# Side-chain replacements in a minibinder against an Avibacterium avium tetratricopeptide repeat protein

Target, a tetratricopeptide repeat protein from Avibacterium avium: MKLKKIFLTAFVSALAFNASFANAKSAYFEQELAKAKAGNYLAQFNVGTVYLAENNKEAVKWITQSAEQNFAGAQFALGDIYSAGELVKQNDAEALVWYRKAADKGFPLAQLRLGILYWQGKTVNKDTQQAVSWFEKAAYQGEQEAQFYLAKAYYSGKGVKQDKTQATEWVKKACGRNPLASCDYYQRLTK

Starting binder: MSLKFYVRLLKDIIEILIENFEENSKNMTPTERAAALKYIRSLIRKYKRLYDEYASSDDDFDDD

Here is the predicted structure of the unmutated complex.
């Protein structure tokens, strides 16, 4: 999901945002931490995301515990952690394992990420047919970026037989749900 | 951590938190729902500010 720009007075918003963010974080963190310590896998993920947002390596412990309890969102996040190599030593093979676990459970962001990996061929052998298969799974679940990738695939005939009608329909679906500033660009791309 | 990666990380975290909230809000107390919503909204504001900084520094969408 892409968040759109909103009209704000930057200085005043920054001051109010900082104070509000600290208060909201503190209350949310405390409520989730108690549940996370009790073994709740969703709360472990939630605590982990608070640490991730602060670039704090404590995130890895909590995300890993949640991922080991088979929460697909945590498995996806752990894949990102290993792929980026900012909080742990980068390990693309480990990232792929976690992404695949989440994607096999139907997690749309992980299906999108696998699709991109096979589309680009940077950390796996390029395979545009497999990429399209993953994009289809995420796109049918409403994952907007996967719908754009699928439209691009149909437009170009990469990984799937060229079909510009299908490309147009997928752009319509992606832009009809949550219009983005880039929708004109993507609609032009598929024409 | 690079700004490009951090902005994408925040986007992904926010999407997951929103989906989890929508799926589990019925199992939360009103107090818990309010705290979660307040945090998610504050995180969205942080994302928007950082995205604006990143976009003004000449970013590319990498969608090849």
């Amino acid at each position: 999901m892409k968040l759109k720009k909103i009209f704000l007075t930057a200085f005043v918003s920054a001051l109010a945002f900082n104070a509000s963010f600290a208060n909201a974080k503190s209350a949310y963190f405390e409520q989730e931490l108690a549940k996370a310590k009790a073994g709740n896998y969703l709360a472990q993920f939630n605590v982990g995301t608070v640490y991730l947002a602060e670039n704090n390596k404590e995130a890895v412990k909590w995300i890993t515990q949640s991922a080991e309890q088979n929460f697909a969102g945590a498995q996806f996040a752990l894949g990102d952690i290993y792929s980026a190599g900012e909080l742990v030593k980068q390990n693309d093979a480990e990232a792929l394992v976690w992404y695949r676990k989440a994607a096999d459970k139907g997690f749309p962001l992980a299906q999108l990420r696998l699709g991109i990996l096979y589309w680009q061929g940077k950390t796996v052998n390029k395979d545009t047919q497999q990429a399209v298969s993953w994009f289809e799974k995420a796109a049918y679940q409403g994952e907007q970026e996967a719908q754009f990738y699928l439209a691009k695939a149909y437009y170009s005939g990469k990984g799937v037989k060229q079909d510009k009608t299908q490309a147009t329909e997928w752009v319509k679906k992606a832009c009809g749900r949550n219009p983005l500033a880039s929708c004109d660009y993507y609609q032009r791309l598929t024409k | 951590m690079s700004l490009k990666f951090y902005v994408r990380l925040l986007k992904d975290i926010i999407e997951i938190l929103i989906e989890n909230f929508e799926e589990n809000s019925k199992n939360m107390t009103p107090t818990e729902r309010a705290a979660a919503l307040k945090y998610i909204r504050s995180l969205i504001r942080k994302y928007k500010r950082l995205y604006d900084e990143y976009a003004s520094s000449d970013d590319d969408f990498d969608d090849d």

Binding was never measured; all structures and outcomes here came from computational prediction.

## Round 1: arginine in place of Asn24

With arginine in place of binder Asn24, predicted affinity decreased sharply from that of the starting design. The arginine retained asparagine's contact with target Leu42 and added a salt bridge to target Glu32. However, the binder shifted, and its first helix lost contacts with target Ala53 and Phe76, which may have outweighed the new charge pair.

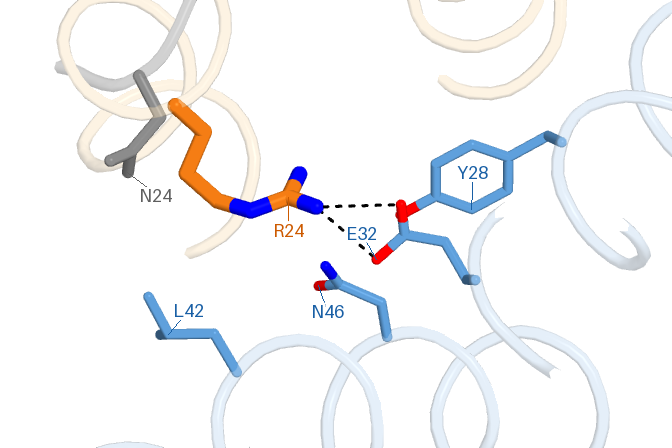
Arginine in place of Asn24 near target Glu32 and Leu42, with the old binder overlaid on the new pose, the old side chain gray, the new one orange and target residues blue. Dashes in these pictures mark polar contacts in a single prediction; the description keeps to bonds found in a majority of the models.

## Round 2: arginine in place of Asn20

Arginine in place of binder Asn20 ranked far worse than the running best. Asparagine had rested against target Leu42, and arginine also reached target Phe71, but binder Ile16 lost target Phe76. A long, charged side chain may have suited this nonpolar patch poorly.

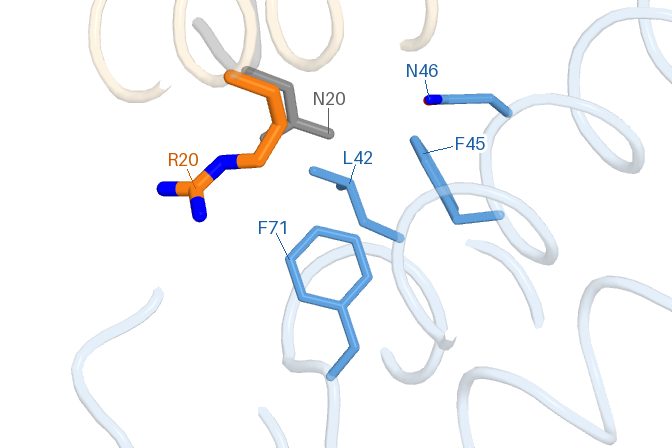
Arginine in place of Asn20, with target Leu42 and Phe71.

## Round 3: lysine in place of Glu32

Lysine in place of binder Glu32, in the second helix, made predicted binding much weaker. Glutamate had formed a salt bridge with target Lys35 and a backbone hydrogen bond to target Gln31. Lysine still touched Gln31 but lost both bonds and brought a positive charge near Lys35, probably turning attraction into repulsion.

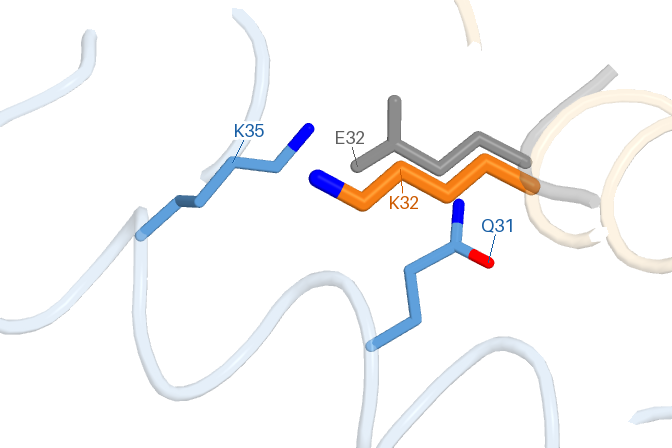
Lysine in place of Glu32, with target Gln31 and Lys35.

## Round 4: alanine in place of Lys46, arginine in place of Lys48

A binder with alanine in place of Lys46 and arginine in place of Lys48 scored below the running best. Lys46 had lain against target Phe17 and Phe21, which alanine did not reach, while position 48 had no stable contact in either form. Lost packing against the rings was a plausible cause, although neither replacement was tested alone.

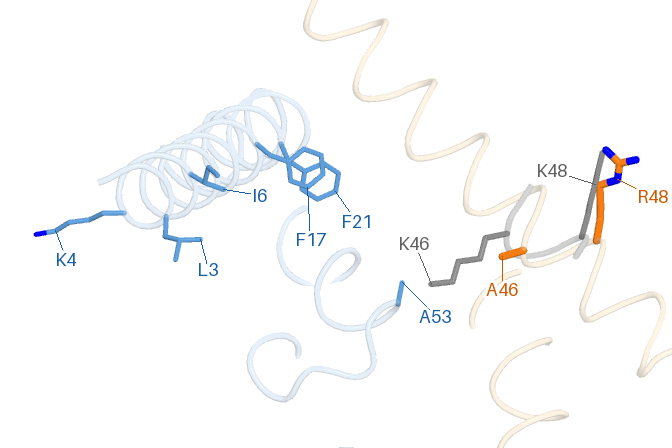
Alanine in place of Lys46 and arginine in place of Lys48, with target residues including Phe17 and Phe21.

## Round 5: lysine in place of Met1, tryptophan in place of Ile16

Lysine in place of Met1 and tryptophan in place of Ile16 left the binder far less likely to bind, by the model. Met1 had contacted target Asn55 and Glu86, and Ile16 had sat among target Phe45, Phe76, Phe107 and Leu109. The variant could not be placed reliably. Tryptophan may have overfilled that hydrophobic site, but its effect was not isolated.

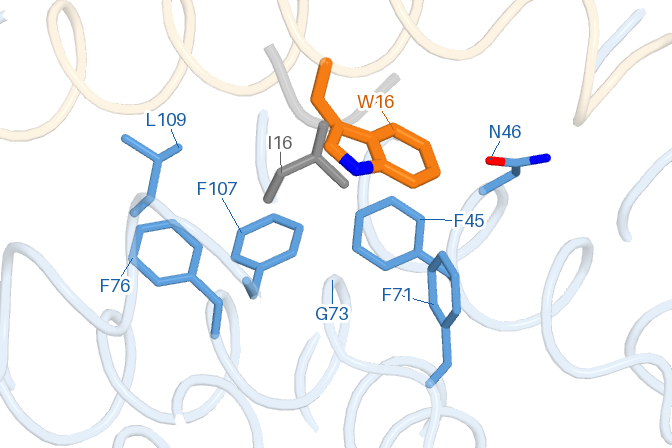
Tryptophan in place of Ile16, with target Phe45, Phe76, Phe107 and Leu109.

## Round 6: methionine in place of Lys11

Methionine in place of binder Lys11 scored far below the running best. Neither side chain touched the target consistently, so local contacts did not explain the drop. Elsewhere, binder Ile16 lost its packing against target Phe76 and Leu109.

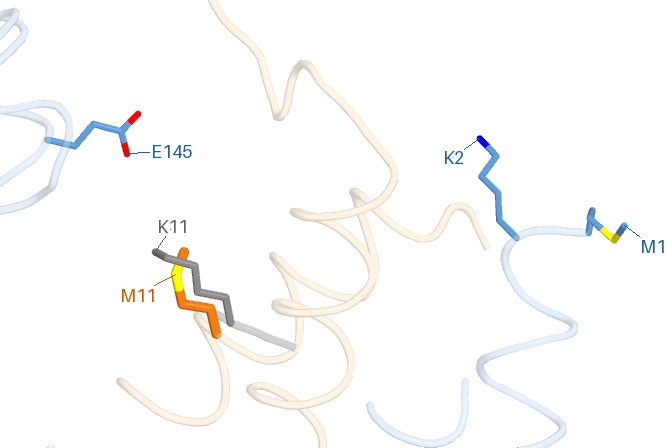
Methionine in place of Lys11, with target Met1, Lys2 and Glu145.

## Round 7: phenylalanine in place of Glu32

Predicted affinity decreased greatly with phenylalanine in place of binder Glu32. The ring lay against the target's Tyr28, Gln31 and Glu32, but the salt bridge and backbone hydrogen bond disappeared, and the binder moved. Nonpolar packing apparently could not make up for the lost charge pairing.

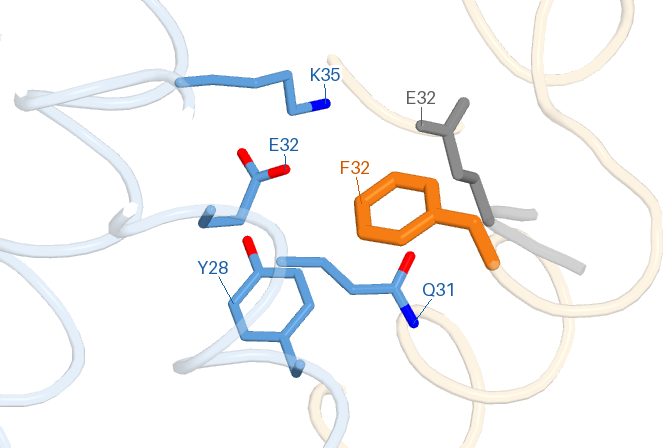
Phenylalanine in place of binder Glu32, with target Tyr28, Gln31, Glu32 and Lys35.

## Round 8: phenylalanine in place of Leu17, isoleucine in place of Glu32

The binder with phenylalanine in place of Leu17 and isoleucine in place of Glu32 ranked far worse. Leu17 had only grazed target Tyr28, Phe45, Asn46 and Thr49, and isoleucine could not supply glutamate's charge. No dependable pose emerged, and either replacement could have been responsible.

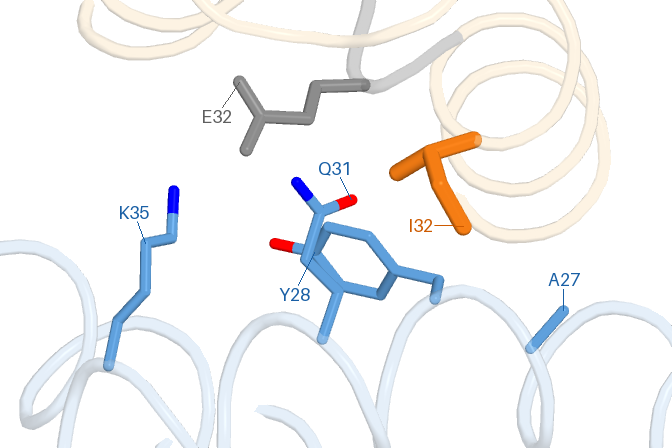
Isoleucine in place of Glu32, with target Tyr28, Gln31 and Lys35.

## Round 9: lysine in place of Ala35

Lysine in place of binder Ala35 left predicted binding essentially unchanged and was not retained. Alanine had brushed target Tyr28 and Gln31, whereas lysine packed against target Ala27 and Gln31. The position appeared to tolerate a longer side chain without benefiting from it.

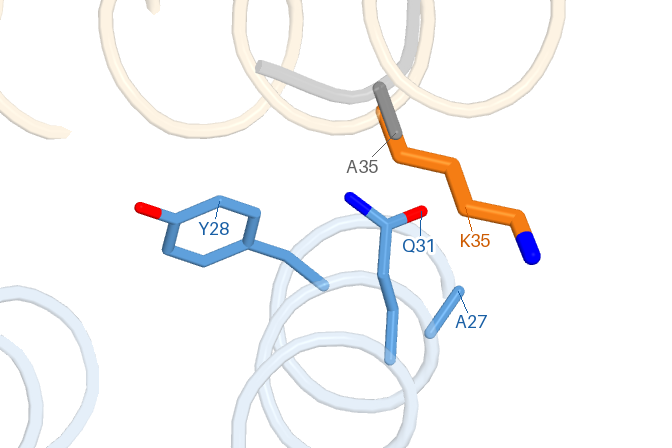
Lysine in place of Ala35, with target Ala27, Tyr28 and Gln31.

## Round 10: leucine in place of Ile14, alanine in place of Ser42

With leucine in place of Ile14 and alanine in place of Ser42, the binder scored about level with the running best, which stayed as it was. Position 14 had no lasting contact before or after, and alanine touched target Phe21 as serine had. Binder Leu17 gained packing while Ile16 and Asn20 lost some, changes that may have offset each other.

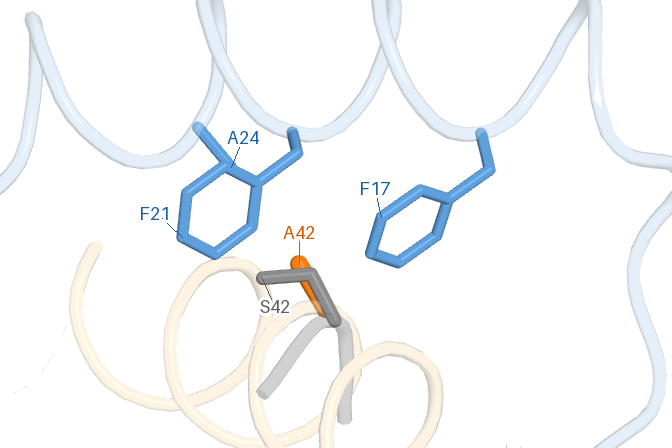
Alanine in place of Ser42, with target Phe17, Phe21 and Ala24.

## Round 11: phenylalanine in place of Leu43, histidine in place of Arg45

Predicted binding was much weaker with phenylalanine in place of binder Leu43 and histidine in place of binder Arg45. The original residues had packed against target Phe21 and Phe17, respectively, and the variant's position on the target was uncertain. Rigid rings may have fitted this aromatic surface less well, though the two effects could not be separated.

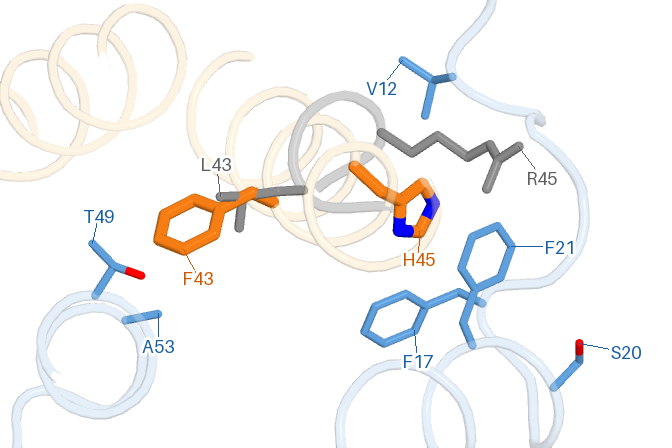
Phenylalanine in place of Leu43 and histidine in place of Arg45, with target residues including Phe17 and Phe21.

## Round 12: aspartate in place of Glu32

Aspartate in place of binder Glu32 ranked worse, though by less than lysine or phenylalanine had. It preserved the bonds to target Gln31 and Lys35, but binder Tyr39 and Leu43 lost target Phe21, and binder Asn24 lost target Leu42. The shorter acid may have held its salt bridge at the expense of packing elsewhere.

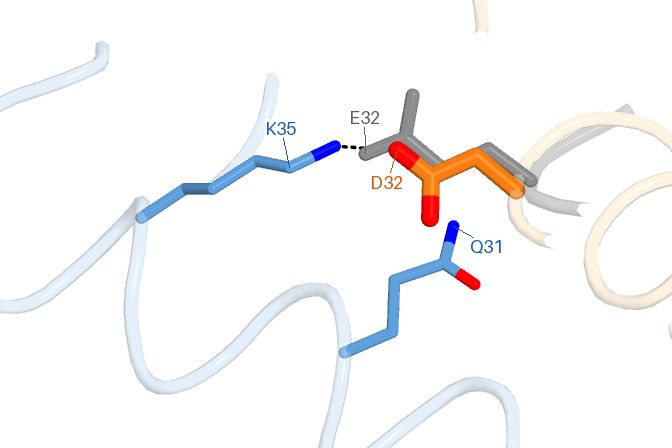
Aspartate in place of Glu32, with target Gln31 and Lys35.

## Round 13: arginine in place of Lys11, aspartate in place of Glu32

Combining arginine in place of binder Lys11 with aspartate in place of binder Glu32 decreased predicted affinity. Position 11 remained without a steady partner, aspartate kept glutamate's bonds, and binder Ile16 lost target Phe76 and Leu109. The decline resembled that with aspartate alone, suggesting that arginine made little difference.

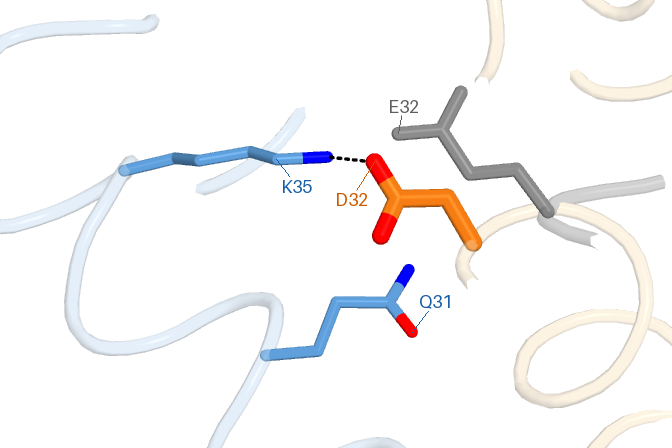
Aspartate in place of Glu32, with target Gln31 and Lys35.

## Round 14: lysine in place of Leu9

Lysine in place of binder Leu9 made predicted binding stronger, and this variant became the running best. Leucine had simply packed against target Leu52, near the end of a helix, whereas lysine hydrogen-bonded to that residue's backbone. Carbonyls at helix ends often lack partners, so a flexible donor plausibly suited the site.

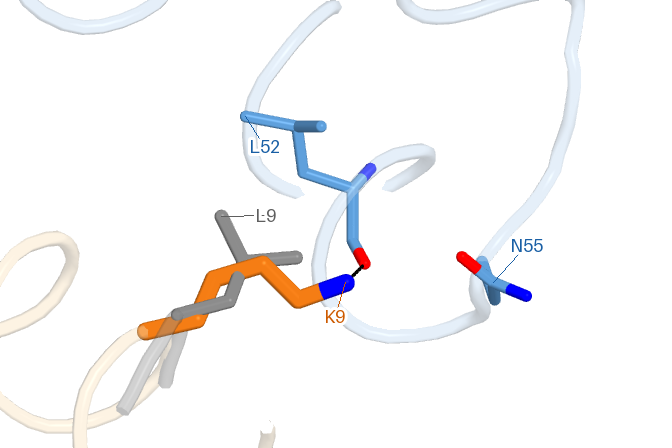
Lysine in place of Leu9, with target Leu52 and Asn55.

## Round 15: aspartate in place of Glu32, asparagine in place of Asp63

Aspartate in place of binder Glu32 and asparagine in place of binder Asp63 scored far below the Lys9 running best. Asp32 kept the salt bridge to target Lys35 but lacked the hydrogen bond to target Gln31. In the tail, Asn63 lost the backbone hydrogen bond that Asp63 had made to target Lys152. Both losses may have contributed.

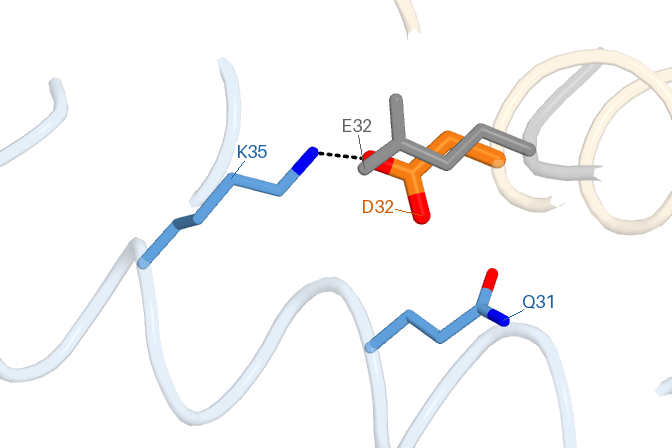
Aspartate in place of Glu32, with target Gln31 and Lys35.

## Round 16: threonine in place of Ala36, alanine in place of Ser42

With threonine in place of Ala36 and alanine in place of Ser42, the binder ranked better than the running best, and both replacements were carried forward. Threonine kept alanine's packing against target Tyr28 and added a hydrogen bond to target Gln31, while position 42 stayed against target Phe21. The new bond was a plausible source of the gain, but threonine was never tested alone.

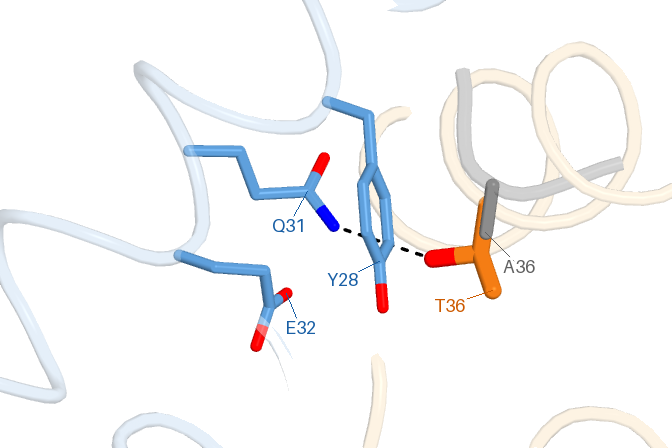
Threonine in place of Ala36, with target Tyr28, Gln31 and Glu32.

## Final design

The best design overall carried Lys9, Thr36 and Ala42. It ranked far better than the starting design, and its interface was predicted with confidence.

Final binder: MSLKFYVRKLKDIIEILIENFEENSKNMTPTERAATLKYIRALIRKYKRLYDEYASSDDDFDDD

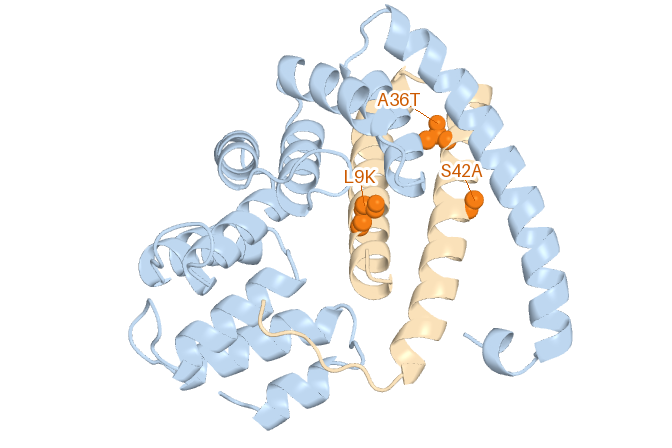
The final complex, with the target pale blue, the binder pale orange and side chains that differ from the start as orange spheres.

## What the predictions favored

On the binder's first helix, the predictions favored a hydrogen-bond donor at position 9, where lysine both bonded to and packed against target Leu52 in the final model. They also favored keeping aliphatic Ile16 in the site formed by target Phe45, Phe76, Phe107 and Leu109, and small, neutral asparagines at 20 and 24 beside target Leu42. Binder Ile13 packing on target Thr49 and the binder Asp12 salt bridge to target Arg113 completed this face, but were not varied.

On the second helix, glutamate at 32 outranked every alternative tried, apparently offering both the charge and the reach for target Lys35. The best model paired binder Thr36 with target Tyr28 and Gln31, and covered target Phe21 with binder Tyr39, Ala42, Leu43 and Lys46. In the tail, acidic Asp63 paired with target Lys152.

The predictions argued against arginine at binder positions 20 and 24, any departure from glutamate tried at 32, and methionine at 11. On weaker evidence from paired replacements, they also disfavored rings at 16, 17, 43 and 45, alanine at 46 and loss of the acid at 63.